The target was a DUF4404 domain-containing protein from Gammaproteobacteria.

Target sequence: MNTQILKNSREVLELILREKHDDIDSNTKLKVENLLNQINAELEGKTSSETTKRDILETFGVLLGVLNKGAKFVETILSILNP

Starting nanobody (VHH) sequence: EVQLVESGGGLVQPGRSLTLSCAASGFTIDDYVMGWYRQAPGKQRELVAAIGEDGTLLADSVKGRFTISRDNAKNSIYLQMNSLRPEDTALYYCALHVYEDYGNKKRLKQYWGQGTQVTVSS

A model of the two together, with the target as the first chain:
């Protein structure tokens, strides 16, 4: 997995947790936190996972589906960072 | 005609502050994600901050020091730059982000201002 894609994905996930936590349910929040742990471990070289790209795409798909407010902003930021 | 005009750049000492402004014309900013980017000599242009109706983002390197804001009545966005450091030296650009249809998919198109220079030096 491209290190820059991992860093960019982490930045957007952290944005969502920081600014949109009231707009997502606890199960979705846990999914985001687990993915952040997976991304951090891979960036630190502690793990290597072929499923990380799939997990990133799936999690953003869920997030864009549940965010009524902020979905347009998040989608645009993702396009800027991971074209 | 879409136009973005940056202003407020200059030469300042480390630790000082600047406020950059971007006045927009030819569209209403509150419908779009607007951003500040910077490019230092020999480096790639990087996103510094973004703002939309639904949220904001600051790059990690400027969190706690920079703030992005917008004023819909003046059709403008601003970048408040505090605690400036030499590594903040760059040409700063305002950008508009528009999704356009491209065949059966969408693409992000960016419109740029001319840039305003910020130089942080003793």
């Amino acid at each position: 997995m491209n290190t820059q894609i991992l860093k960019n994905s982490r930045e957007v996930l952290e944005l969502i947790l920081r600014e949109k936590h009231d707009d997502i349910d606890s199960n979705t929040k846990l999914k985001v936190e687990n993915l952040l742990n997976q991304i951090n471990a891979e960036l630190e070289g502690k793990t290597s996972s072929e499923t990380t790209k799939r997990d990133i795409l799936e999690t953003f798909g869920v997030l864009l589906g549940v965010l009524n407010k902020g979905a347009k902003f998040v989608e645009t930021i993702l396009s800027i960072l991971n074209p | 005609e879409v136009q973005l005009v940056e202003s407020g750049g200059g030469l300042v000492q480390p630790g000082r502050s600047l406020t950059l402004s971007c006045a927009a014309s030819g569209f209403t900013i509150d419908d779009y994600v607007m951003g500040w980017y910077r490019q230092a000599p020999g480096k790639q242009r990087e996103l510094v901050a973004a703002i939309g109706e639904d949220g904001t983002l600051l790059a990690d390197s400027v969190k706690g020091r920079f703030t992005i804001s917008r004023d819909n009545a003046k059709n403008s966005i601003y970048l408040q730059m505090n605690s400036l450091r030499p590594e903040d030296t760059a040409l700063y650009y305002c950008a508009l982000h528009v999704y356009e249809d491209y065949g059966n998919k969408k693409r992000l198109k960016q419109y740029w201002g001319q840039g305003t220079q910020v130089t942080v030096s003793s």

All structures and binding outcomes here were predicted by computer, and none was measured.

The first design made the edit G52Y in the binder's CDR2 (numbering runs sequentially along each chain), and the predicted interaction suffered. Glycine had only grazed the target's F73, and with tyrosine no reliable binding arrangement emerged, possibly for lack of room. The starting nanobody remained the template, meaning the best design so far.

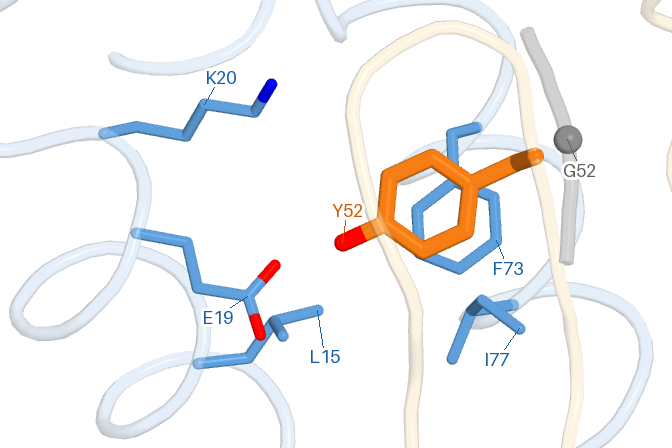
G52Y laid onto the template's pose near target L15, F73 and I77, with the old residue in gray, the new in orange and the target's in blue. Throughout, dashed lines are the polar contacts of just the one model drawn; the discussion ignores those that don't recur across predictions.

Were the binder to take on V33F and G52F together, the expected result would be a large loss of binding. In CDR1, V33 had rested against the target's F73 and T76, while G52 also lay near F73. The variant could not be placed with confidence, perhaps because the new rings crowded the same patch.

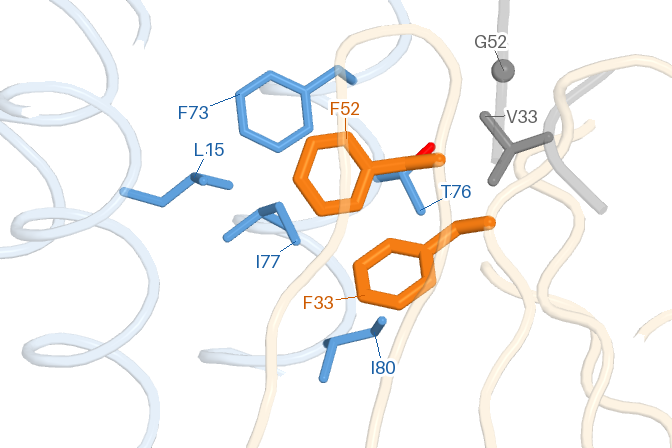
V33F and G52F beside target F73, T76, I77 and I80.

Predicted binding under G55W and L57Y was severely impaired. Binder G55 had skimmed the target's E19, K20 and F73, while L57 lay against E11, L15, F73 and I77. With both CDR2 positions aromatic, no dependable complex formed, and neither edit could be blamed alone.

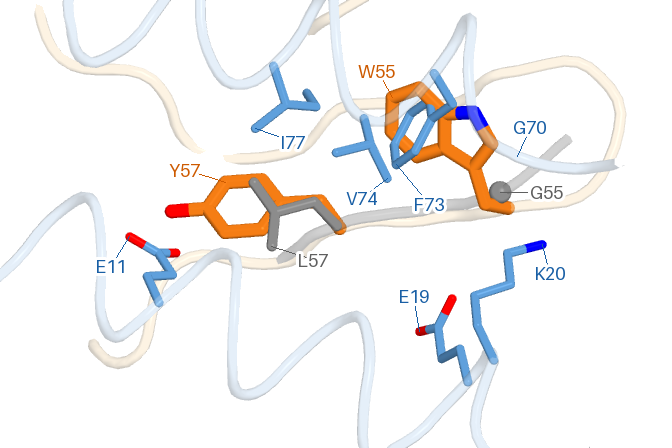
G55W and L57Y laid onto the template's pose among target E11, K20, F73 and I77.

The modelled interaction suffered heavily with A50G, T56N and L108F. Binder A50 had touched the target's F73, T56 had brushed L15, E19 and F73, and L108 in CDR3 had covered S79 and I80. The new arrangement was too uncertain to show which change mattered.

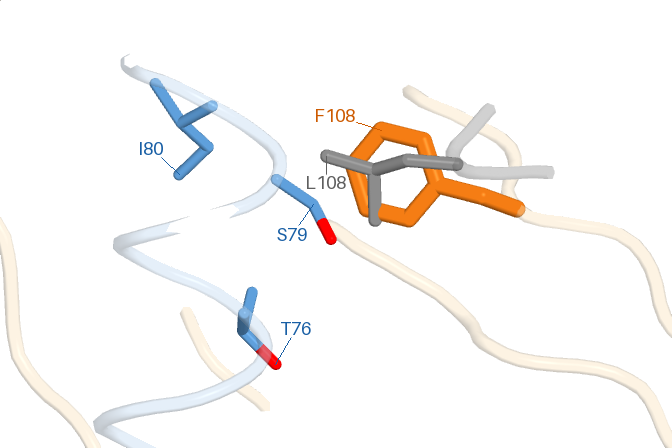
L108F laid onto the template's pose by target T76, S79 and I80.

Taking on G55F alone brought a large predicted loss of binding. Glycine's light contact with the target's E19, K20 and F73 gave way to no credible pose. A rigid, bulky ring therefore seemed a poor match for this spot in CDR2.

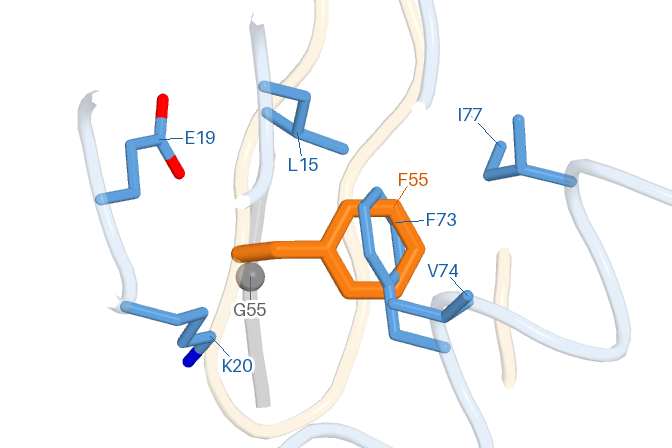
G55F laid onto the template's pose near target L15, E19, K20 and F73.

Computed binding under I29V and Y99W was improved. In CDR3, Y99 had leaned on the target's E75 and S79 and hydrogen-bonded to S79. Tryptophan kept both neighbours, added T76 and moved the hydrogen bond there, plausibly because its broader ring covered more of the helix while still offering a donor. Elsewhere, binder L108 traded the target's I80 for T76, and binder D54 left G70. Position 29 in CDR1 made no steady contact before or after, but its contribution could not be ruled out. Both edits entered the template.

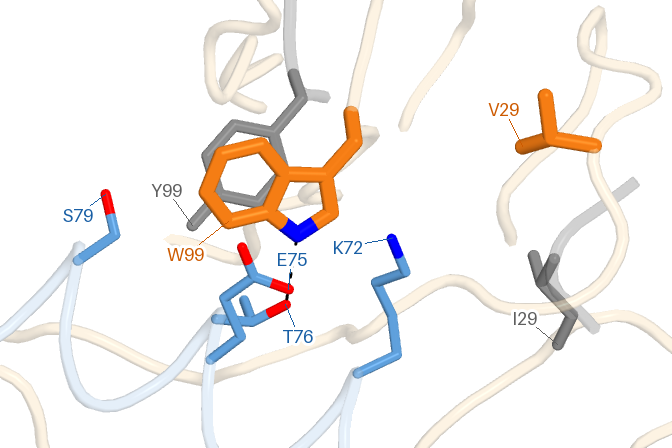
Y99W and I29V, shown with target K72, E75, T76 and S79.

The predicted interaction between the target and the G55S, H97A and L108F variant suffered greatly. Binder H97 had sat against the target's T76 and I80, L108 against T76, and G55 loosely by E19, K20 and F73. No reliable pose remained. Trimming histidine to alanine may have removed useful surface, although that edit was not isolated.

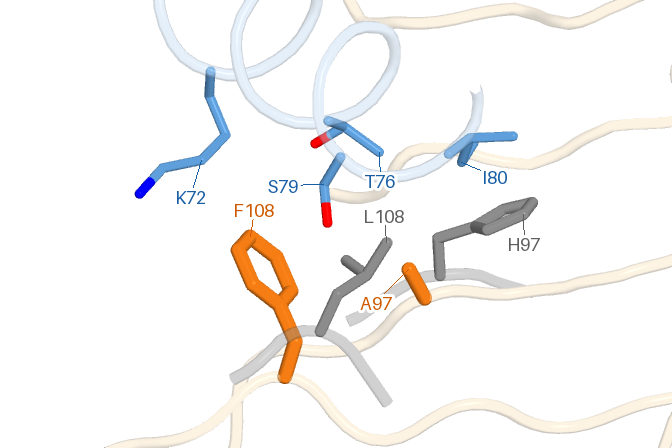
H97A and L108F laid onto the template's pose by target K72, T76, S79 and I80.

Were the binder to adopt T56K, L57V and W99E, a loss of binding would be expected. K56 lacked the backbone hydrogen bond that T56 had made with the target's E19. The shorter V57 only brushed the target's F73 and I77, whereas leucine had pressed on E11 and I77. E99 gave up tryptophan's contacts and hydrogen bond, scarcely reaching the target's K72. Each position thus lost some hold.

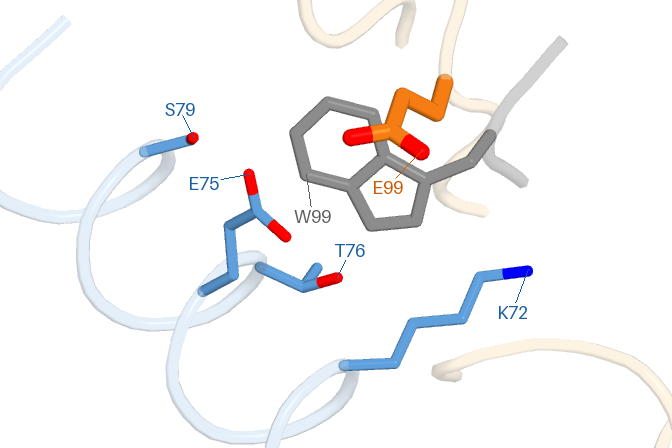
W99E beside target K72, E75, T76 and S79.

Modelled binding under L57Q was strongly impaired. Leucine had lain against the target's E11 and I77, and the glutamine variant found no convincing placement. Glutamine is similar in size but polar, which suggested that this position needed a hydrophobic side chain.

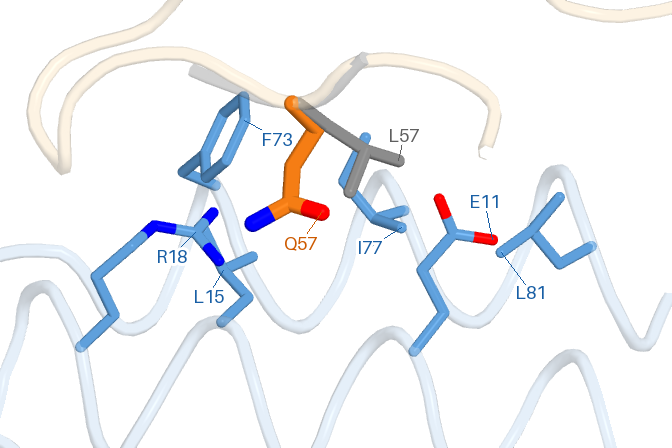
L57Q laid onto the template's pose among target E11, L15, F73, I77 and L81.

The computed interaction suffered badly with G52I. Once more, glycine's faint contact with the target's F73 was replaced by an uncertain complex. A branched aliphatic residue had now failed as well as an aromatic one, pointing to limited space or a need for glycine's backbone freedom.

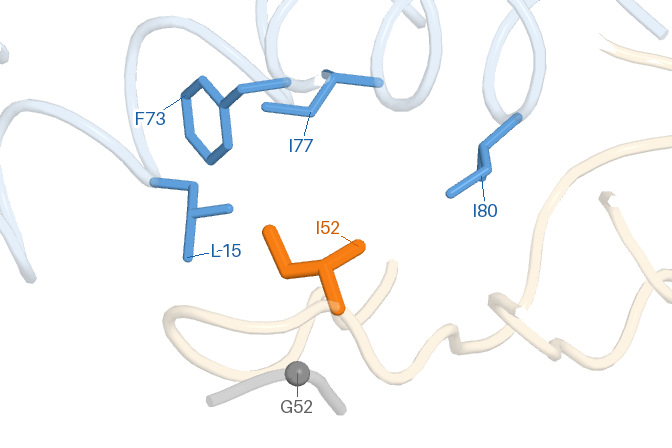
G52I near target L15, F73, I77 and I80.

Giving the binder L57F resulted in a predicted improvement in binding. Where leucine had met the target's E11 and I77, phenylalanine nestled against F73, I77 and L81, and binder D60 came into contact with E11. The larger nonpolar ring probably filled this hydrophobic patch better, in keeping with the setback from polar glutamine. L57F joined the template.

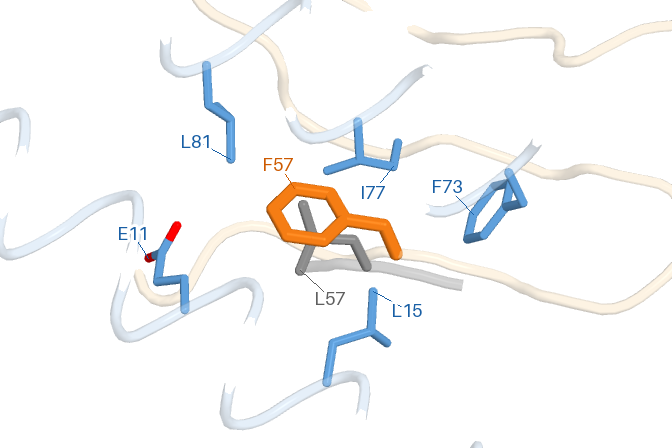
L57F among target E11, L15, F73, I77 and L81.

Predicted binding under G52L, G55N and K106R was greatly impaired, with no trustworthy pose. Both glycines had lain lightly on the target's F73, with G55 also near E19, and binder K106 had lacked a steady partner. The result fitted the earlier losses at position 52 without singling out that edit.

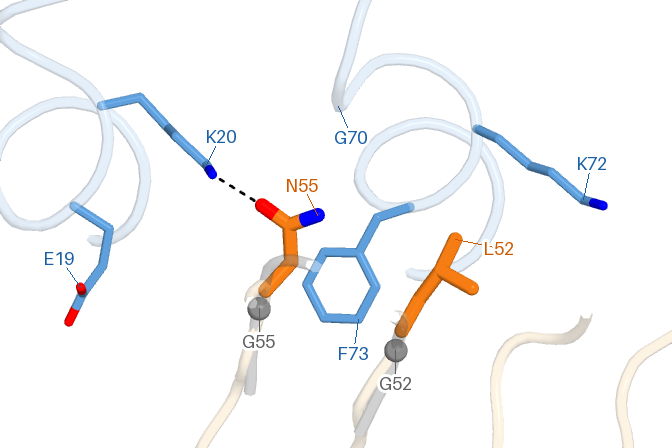
G52L and G55N near target E19, K20, G70, K72 and F73.

The modelled interaction with the A50L, H97L and K106R variant suffered sharply, and the binder shifted. Alanine had just reached the target's F73 and I77, whereas L50 met I80. L97 kept the target's T76 but lost I80, and R106 merely grazed K72. Binder framework residues Y37 and L47 also came off I80, and F57 off F73. The bulkier residue at 50 may have displaced these contacts, though it was not tested alone.

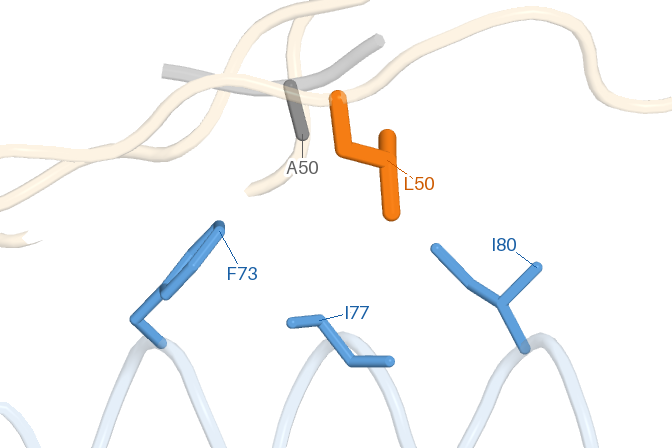
A50L beside target F73, I77 and I80.

Were the binder to carry A50V, D54E and W99Y, the prediction would be a large loss of binding. Binder A50 had sat near the target's F73 and I77, and D54 had formed a salt bridge with K69 and a backbone hydrogen bond with K20. W99 had spanned the target's K72, E75, T76 and S79. Without a dependable new pose, the contacts could not explain the loss.

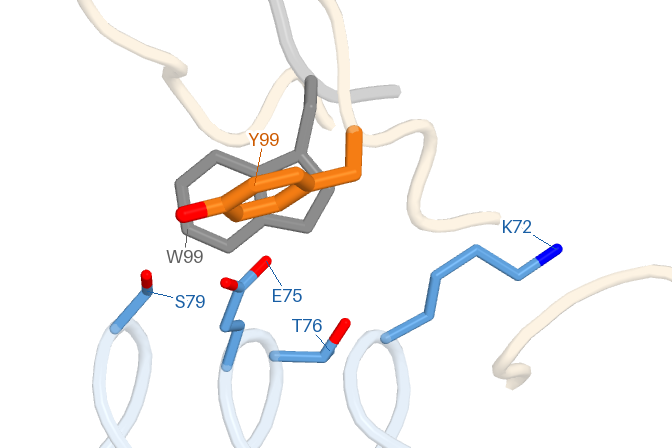
W99Y beside target K72, E75, T76 and S79.

Computed binding under D54L, W99R and L108I was severely impaired, and the pose moved. L54 exchanged aspartate's polar bonds for contact with the target's L15, K20, G70 and F73. R99 touched the target's K72 and paired with E75 but left T76 and S79, while I108 stayed on T76. Binder K63 gained a salt bridge to the target's E11 and escaped the like charge of R18, but binder F57 lost F73 and D60 lost E11. The new charge pairs apparently did not make up for what was lost.

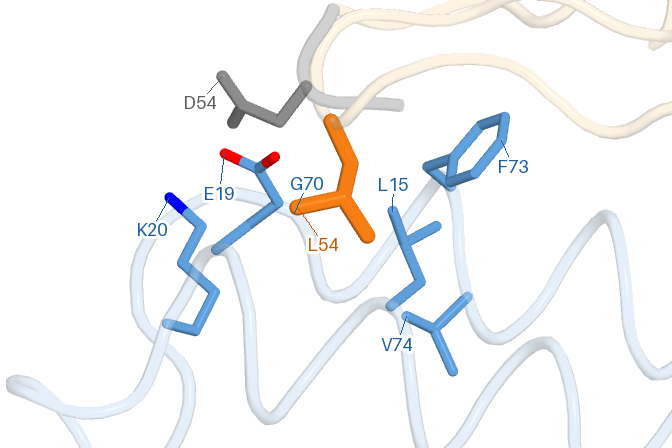
D54L near target L15, K20, G70 and F73, with the old binder laid onto the new pose.

The predicted interaction between the target and the G55M, L58Y and N104G variant benefited greatly. Glycine had hardly reached the target's E19 and F73, but M55 settled among L15, K20, G70, F73 and V74. Methionine is nonpolar, unbranched and flexible, so it could plausibly enter a recess that phenylalanine could not. Binder position 58 went from no steady contact to brushing the target's E11, and position 104 had none either way. Binder D31 gained a backbone hydrogen bond to the target's K72 and binder E53 a salt bridge with K69, while D60 lost its packing against E11. The contacts pointed to M55, though no design isolated it. All three edits were kept.

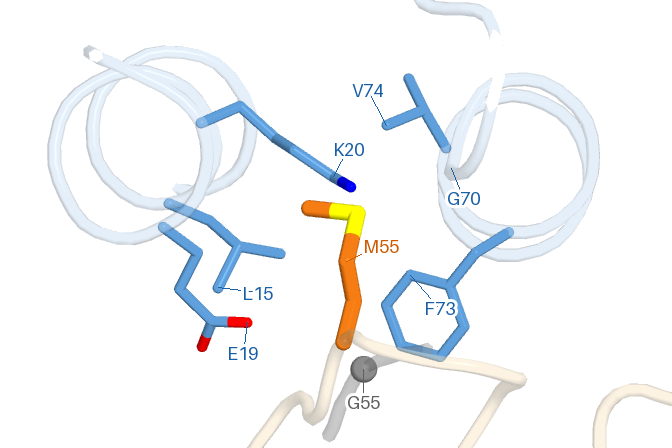
G55M among target L15, E19, K20, G70, F73 and V74.

That design was the best overall. It carried I29V, G55M, L57F, L58Y, Y99W and N104G, had a confidently modelled interface, and was predicted to bind far better than the starting nanobody.

Final sequence: EVQLVESGGGLVQPGRSLTLSCAASGFTVDDYVMGWYRQAPGKQRELVAAIGEDMTFYADSVKGRFTISRDNAKNSIYLQMNSLRPEDTALYYCALHVWEDYGGKKRLKQYWGQGTQVTVSS

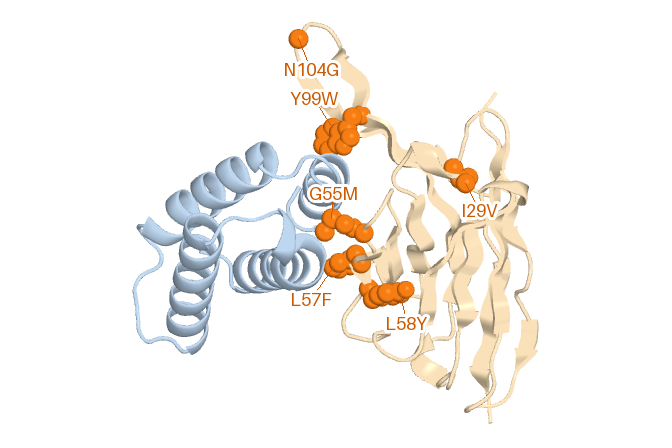
The whole final complex, with the target in pale blue, the binder in pale orange and the side chains that differ from the start as orange spheres.

The predictions favored a binder that covered the target's hydrophobic helical surface around L15, F73, V74, I77 and L81, using flexible methionine at 55 and phenylalanine at 57. In CDR3, the favored designs had a broad, hydrogen-bonding tryptophan at 99 along the target's K72 to S79, and H97 against T76 and I80. Binder V33, Y37, L47 and L108 supplied further nonpolar contact. At the rim, binder E53, D54, K63 and K106 paired with the target's K69, K20, E11 and E75, respectively.

The predictions also favored keeping glycine at 52 and avoiding an aromatic ring at 55 or a polar side chain at 57. Less certainly, since these edits came only in combinations, they favored leaving A50, D54 and H97 alone and keeping charge out of position 99.